Researcher: A tyrosine stands out beside two acidic residues on the first helix of our target, the toxin HicA from Bacillota. A nanobody is modelled against this site.

The target sequence is: MGRDEKLYEKIKNNPKSVTFEEIDRLLVNVAGFTKRNGSRASHFFYKHEKLKDINGFVNIPYAKPIKSIYIKKAIKAFEEVMGL

The starting nanobody is: QLQLQESGPGLVKPSETLSLTCTVSGGSVSLFRYAWGWIRQPPGKGLEWIGHILGSGKTEYNPSLENRVTISVDTSKNQFSLKLSSVTAADTAVYYCARGPAHSFRPGSLDFDYRGQGTLVTVSS

Predicted structure:
């Protein structure tokens, strides 16, 4: 099991204990989402052309900890892009 | 060093199935990060994306070919393969296997980082 697969499993199994750096790496580096700052301070928007949602965004606040609802939504988007 | 090598018959009769295998060395076909694809170049024409398979097993095919194409992976042999059914002379081309980032292959996209040497497949009676 490679580094990317271990990161995904860690995040999926522990959504209450995820750092911004971990979910950002999974979305940007592994899945190729494009990242931009939101109009709200400390929120980042992640977009990917393979997302079928009409809005096409994942929203992640920079926080410690990040509320698990954001992580669970991000993981579903990651799974859609990666065909999981 | 990652290497990709195509193998299979160079001559296929019309209406039969074209079958190629790509043997991967120096890497693993099962990694999430990568897509394993097939592309071809007909004589005197540009490159055409055929399809790809992700490390997860999910496939995506060029819509113009999708009813005739199957791409599969054999993790025990570290290989992936192409089957193209019901071939005609229009399917004569140099066929390449390729690797790219999992998110980069799509219709009209040839964003790959490694490619095999290519193998000519001729469809002829």
């Amino acid at each position: 099991m490679g580094r990317d697969e271990k990161l995904y499993e860690k995040i999926k199994n522990n959504p209450k204990s995820v750092t911004f750096e971990e979910i950002d790496r999974l979305l940007v580096n592994v899945a190729g989402f494009t990242k931009r700052n939101g109009s709200r301070a400390s929120h980042f928007f992640y977009k990917h052309e393979k997302l079928k949602d009409i809005n096409g965004f994942v929203n992640i606040p920079y926080a410690k900890p990040i509320k698990s609802i954001y992580i669970k939504k991000a993981i579903k988007a990651f799974e859609e892009v990666m065909g999981l | 060093q990652l290497q990709l090598q195509e193998s299979g018959p160079g001559l296929v009769k019309p209406s039969e199935t074209l079958s190629l295998t790509c043997t991967v060395s120096g890497g693993s076909v099962s990694l999430f990060r990568y897509a394993w694809g097939w592309i071809r170049q007909p004589p005197g024409k540009g490159l055409e994306w055929i399809g790809h398979i992700l490390g997860s097993g999910k496939t995506e095919y060029n819509p113009s070919l999708e009813n005739r194409v199957t791409i599969s992976v054999d993790t025990s042999k570290n290989q992936f393969s192409l089957k193209l059914s019901s071939v005609t002379a229009a399917d004569t081309a140099v066929y390449y296997c390729a690797r790219g980032p999992a998110h980069s292959f799509r219709p009209g996209s040839l964003d790959f980082d490694y490619r095999g040497q290519g193998t000519l497949v001729t469809v002829s009676s």

Modeller: Every structure and outcome here is a prediction, with no binding measurements behind it. Numbering runs sequentially along each chain, not by an antibody scheme.

Researcher: In the binder's CDR1, Phe32 lies against target Glu5, Tyr8 and Leu84, its backbone hydrogen-bonded to Glu5. What does F32I do?

Modeller: It is expected to enhance affinity greatly and becomes the running best. Ile32 keeps those contacts and adds target Asp4 and Phe78, while binder Leu54 now meets target Gly83. The compact, branched side chain probably fits between the helices better than a flat ring.

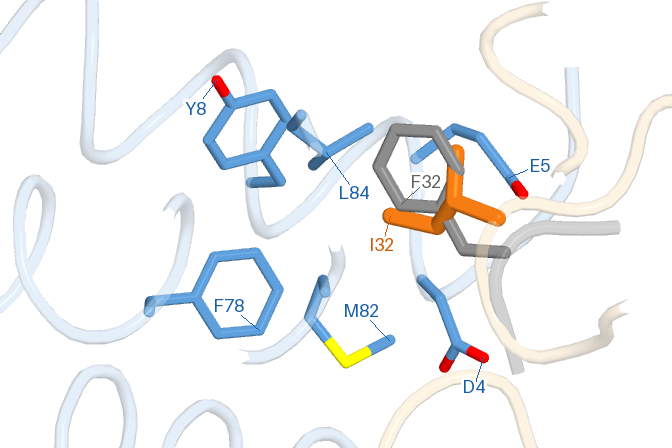
F32I near target Glu5, Tyr8 and Phe78, with the old side chain gray, the new one orange and target residues blue. These views use one predicted model apiece and draw its polar contacts as dashes; some don't hold up in repeat predictions, and the text doesn't count them.

Researcher: What about I32L, L54Y, H103L and R106T together? In CDR3, His103 rests on target Ala31 and Gly32, and Arg106 forms a salt bridge with target Glu49.

Modeller: This mutant is a far poorer predicted binder. It has no reliable pose, and the loss cannot be assigned to one mutation.

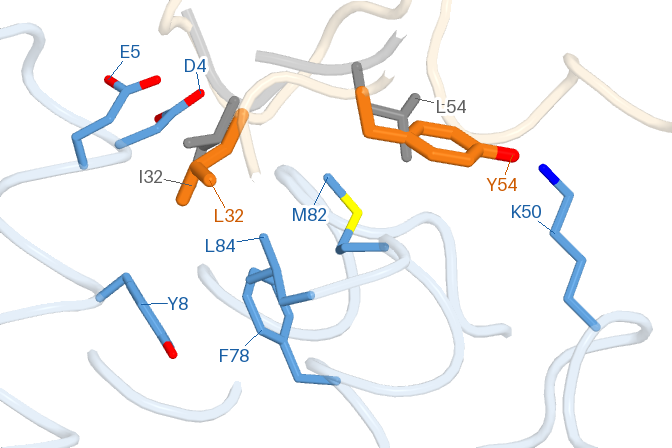
I32L and L54Y with target Tyr8, Lys50, Phe78 and Met82.

Researcher: And I32L with S56T, K58A and R106E? In CDR2, Ser56 hydrogen-bonds to the backbone of target Gly83, which binder Lys58 also touches.

Modeller: The set is computed to be strongly unfavorable, with no dependable placement. Glutamate at 106 might repel target Glu49, though its effect is not isolated.

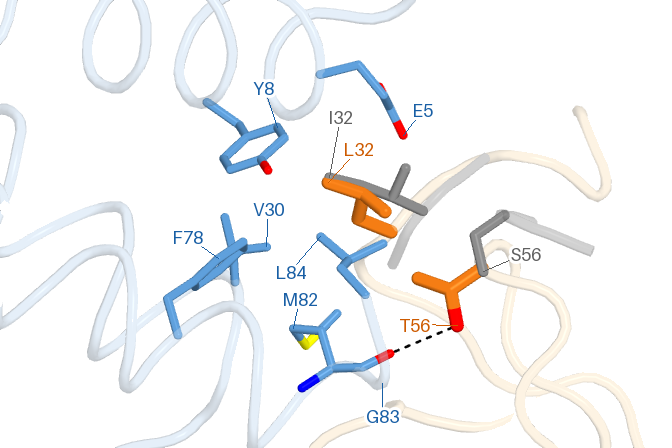
I32L and S56T with target Tyr8, Phe78, Gly83 and Leu84.

Researcher: Suppose only the histidine over target Ala31 and Gly32 changes, as H103F?

Modeller: That is expected to reduce affinity sharply, and the binding mode becomes uncertain. An aromatic ring is apparently not enough here. Histidine's smaller size or its polar ring nitrogens may be what this spot requires.

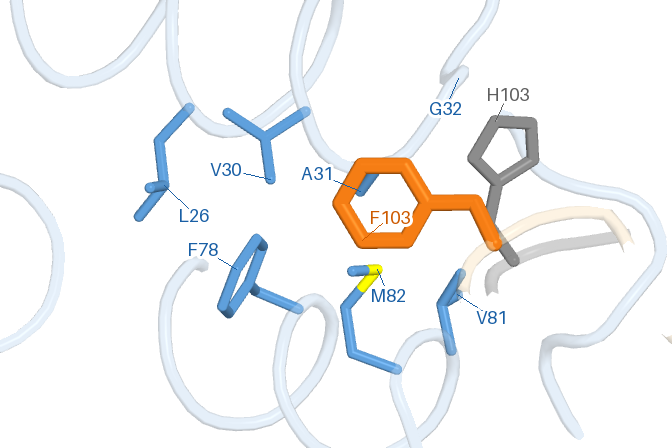
H103F laid onto the earlier design's pose, near target Ala31, Gly32 and Val81.

Researcher: How do tyrosines fare in I32Y, S56Y, H103Y and F105Y? The first three replace established contacts, while binder Phe105 only grazes target Lys50.

Modeller: They give a much poorer predicted binder, without a trustworthy pose. Crowding is plausible, since each side chain grows.

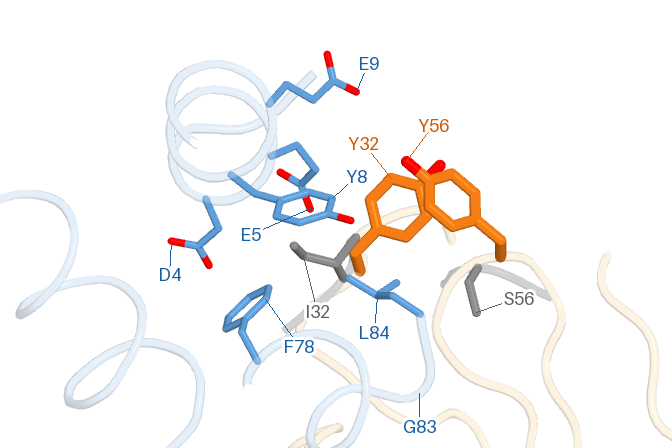
I32Y and S56Y overlaid on the earlier pose, with target Tyr8, Phe78 and Gly83.

Researcher: What if F105L alone replaces that ring at the edge of target Lys50?

Modeller: It is computed to be favorable and joins F32I in the running best. The backbone of Leu105 hydrogen-bonds to Lys50. Binder Ser56 gains a backbone-to-backbone bond with target Gly83, and binder Ala102 meets target Met82, although binder Lys58 leaves Gly83. Removing the ring may let the loops settle closer.

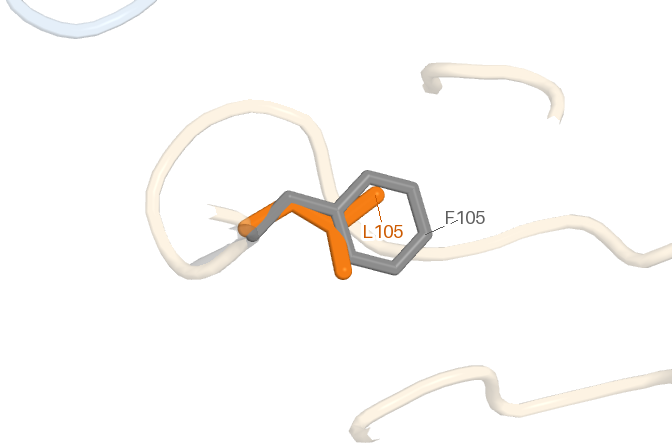
F105L, with no target residue near enough to be drawn.

Researcher: Binder Ser56 now bonds to target Gly83 through both side chain and backbone, and touches target Leu84. How does S56T compare?

Modeller: It is a poorer predicted binder. Thr56 still touches Leu84 but loses the hydrogen bonds, while binder Lys58 returns to Gly83. The extra methyl group probably disturbs the close approach those bonds need.

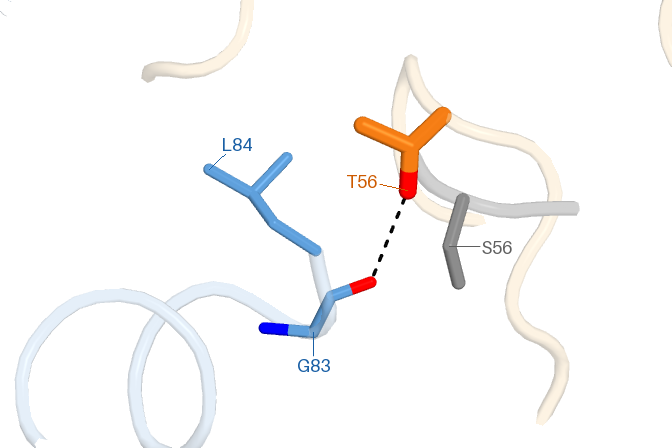
S56T beside target Gly83 and Leu84.

Researcher: Take L31S, I32F, H103L and R106T. Binder Leu31 only brushes target Glu5. The other three hold their earlier contacts, and the His103 backbone now also bonds to target His48.

Modeller: A large reduction in affinity is expected, and no pose is convincing. Undoing F32I probably contributes, but replacing the histidine and the salt-bridging arginine could too.

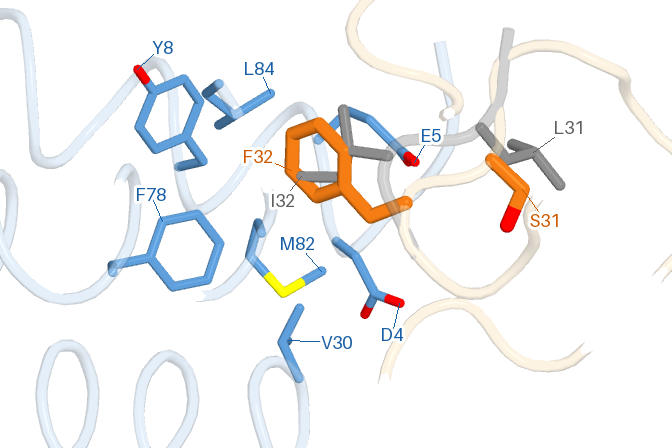
I32F and L31S with target Glu5, Tyr8 and Phe78.

Researcher: And L31S by itself, at that light contact with target Glu5?

Modeller: It is computed to be unfavorable. Ser31 brushes Glu5 just as lightly, so the local contact does not explain it. Binder His103 loses target Gly32 while binder Arg33 gains packing against target Asp4, suggesting a small shift across the interface.

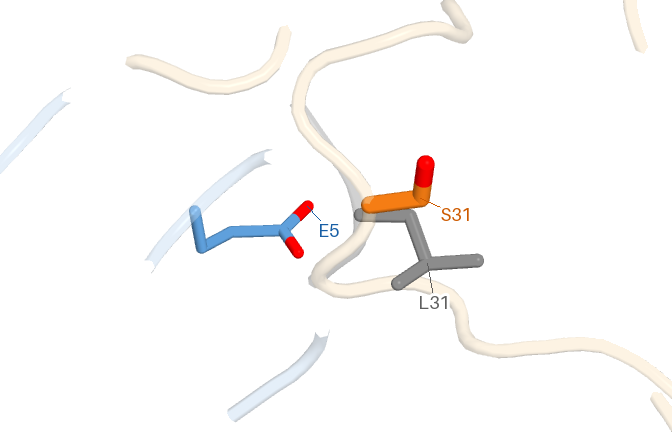
L31S next to target Glu5.

Researcher: What of L54Y, G55S, P101N and L105I? Binder Leu54 sits on target Gly83, and binder Gly55 skims Gly83 and Leu84. In CDR3, Pro101 has no lasting contact, and Leu105 has its backbone bond to target Lys50.

Modeller: This mutant is a better predicted binder, so all four mutations enter the running best. Tyr54 hydrogen-bonds to Lys50 and lies against target Met82 and Gly83. Ser55 skims Leu84, Asn101 makes no steady contact, and Ile105 keeps the backbone bond. Binder Lys58 regains Gly83, while Ser56 loses its backbone-to-backbone bond there. Tyrosine's ring and hydroxyl plausibly suit a methionine beside a lysine, but the credit belongs to the group.

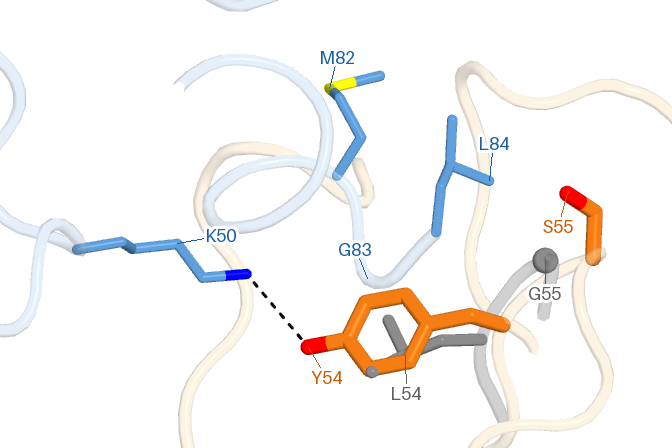
L54Y and G55S with target Lys50, Met82, Gly83 and Leu84.

Researcher: Consider I32T, Y54L, S55G and H103F. They alter those CDR2 contacts, plus the packing near target Tyr8 and Ala31.

Modeller: Together they are computed to be highly unfavorable, leaving the pose unresolved. H103F is damaging alone in an earlier background and may suffice to explain this.

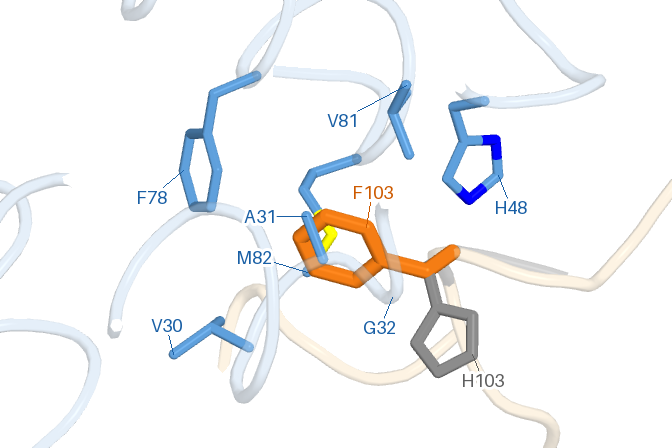
H103F placed on the earlier pose, among target Ala31, Gly32 and His48.

Researcher: What happens with I32L, A102Q, H103L and I105L? Binder Ala102 touches target Met82 and, like Ile105, bonds through its backbone to target Lys50.

Modeller: The result is a far poorer predicted binder with no credible placement. Glutamine may not fit where alanine does, but the changes at 32 and 103 confound that reading.

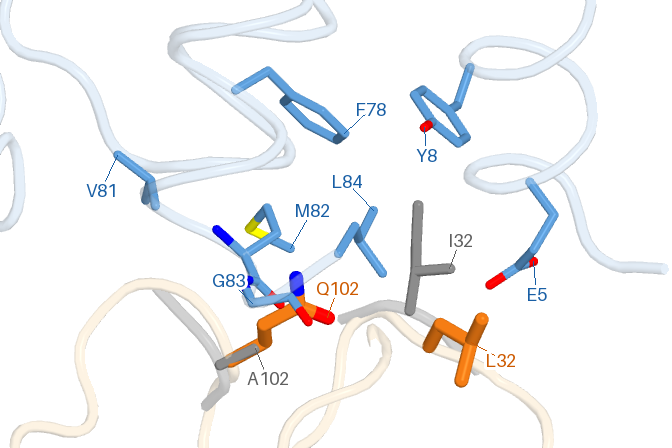
I32L and A102Q superimposed on the earlier pose, with target Tyr8, Phe78 and Met82.

Researcher: Binder Arg33 forms a salt bridge with target Asp4 and hydrogen-bonds to the side chain and backbone of target Asn29. How about R33E with K58S, H103W and R106H?

Modeller: These are expected to reduce affinity severely, and no reliable contacts can be read. Likely liabilities include a negative charge facing Asp4, the removal of both salt-bridging arginines, and a bulky ring at 103.

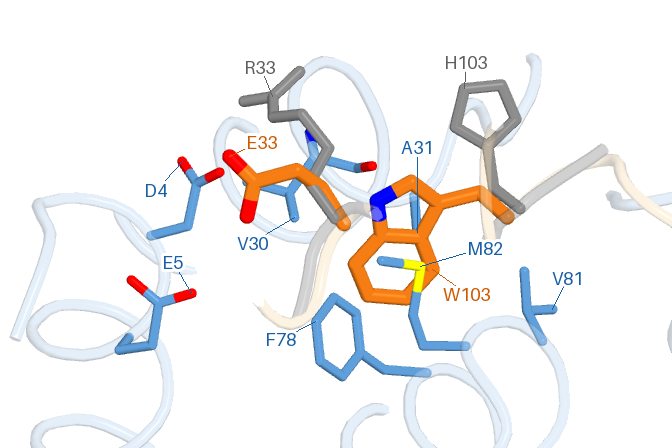
H103W and R33E set onto the earlier pose, with target Asp4, Ala31 and Val81.

Researcher: And S30D, R33Y, S55P and S104R? Apart from the arginine, these replace serines that lightly touch target Glu5, Leu84 and Lys50, respectively.

Modeller: The combination is computed to be very unfavorable. Tyr33 hydrogen-bonds to target Asp4 and lies against it and Val30, but the salt bridge and Asn29 bonds are gone. Asp30 and Pro55 have no stable contact, and Arg104 only grazes Lys50. Binder Ile32 also loses Asp4, and binder Ala102 loses target Met82. Losing the arginine's polar network is a plausible cause, though not an isolated one.

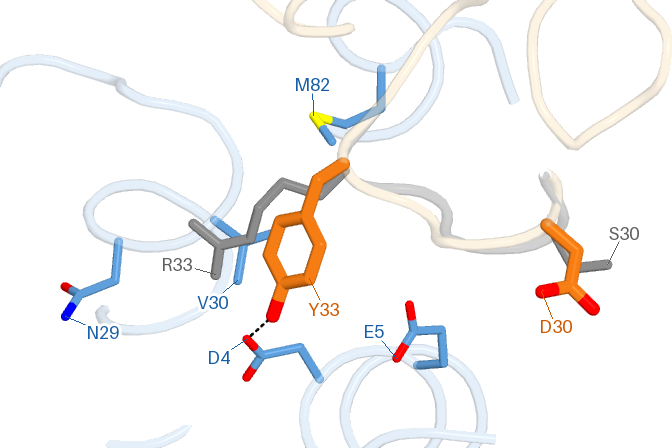
R33Y and S30D with target Asp4, Glu5, Asn29 and Val30.

Researcher: Binder Lys58 rests against target Gly83. What does K58N do?

Modeller: Predicted affinity is essentially unchanged, and the running best keeps lysine. Asn58 hydrogen-bonds to the Gly83 backbone, apparently an even trade for the packing.

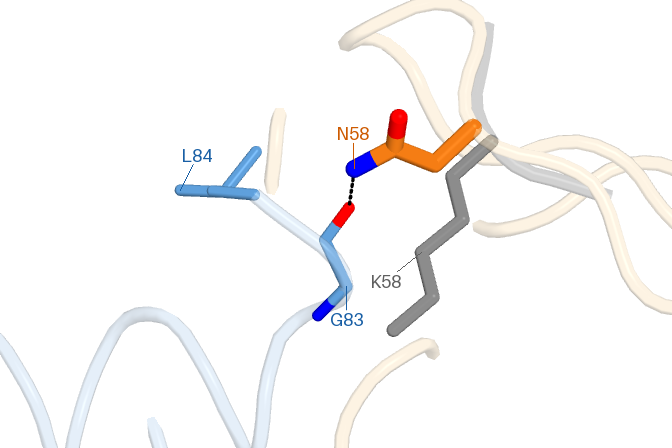
K58N beside target Gly83 and Leu84.

Researcher: What about R33K, Y54W, S104R and R106Y? On the target, position 33 holds Asp4 and Asn29, 54 holds Lys50, Met82 and Gly83, 104 skims Lys50, and 106 pairs with Glu49.

Modeller: This mutant is a poorer predicted binder. Lys33 makes only glancing contacts, Tyr106 has no steady partner, and Arg104 still skims Lys50. Trp54 keeps the packing but bonds to the Met82 backbone instead of Lys50. Binder His103 trades its backbone bond for side-chain bonds to target His48 and the Ala31 backbone. The missing salt bridges are a likely cause, and positive charge alone seems not to reproduce arginine's contacts at 33.

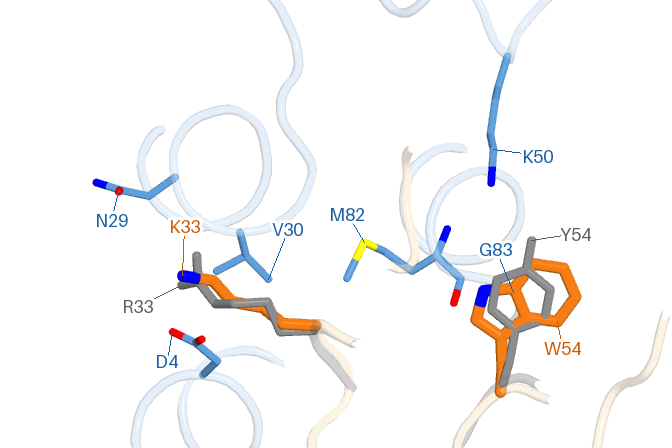
R33K and Y54W with target Asp4, Asn29, Lys50 and Met82.

Researcher: Which design is best overall?

Modeller: The one carrying F32I, L54Y, G55S, P101N and F105I. It is a far better predicted binder than the start, with a confidently modelled interface.

Its sequence is: QLQLQESGPGLVKPSETLSLTCTVSGGSVSLIRYAWGWIRQPPGKGLEWIGHIYSSGKTEYNPSLENRVTISVDTSKNQFSLKLSSVTAADTAVYYCARGNAHSIRPGSLDFDYRGQGTLVTVSS

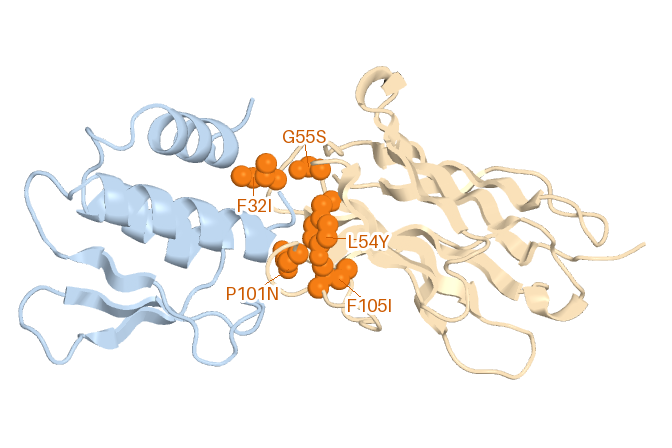
The whole final complex, with the target pale blue, the binder pale orange and side chains that differ from the start as orange spheres.

Researcher: So what does this target want from a binder?

Modeller: The predictions favor isoleucine at binder position 32 against target Tyr8, Phe78 and Leu84, histidine at 103 over target Ala31 and Gly32, and a small serine at 56 bonding to target Gly83. They also prefer leucine to serine at 31, and an aliphatic residue to phenylalanine at 105. Position 58 accepts lysine or asparagine.

With support only from combined mutations, they favor arginines at 33 and 106 facing target Asp4 and Glu49, tyrosine at 54 reaching target Lys50 and Met82, and alanine at 102. They argue against aromatic rings at 32, threonine at 56, acidic residues opposite the target's carboxylates and, most consistently, hydrophobic or larger replacements for the binder's His103.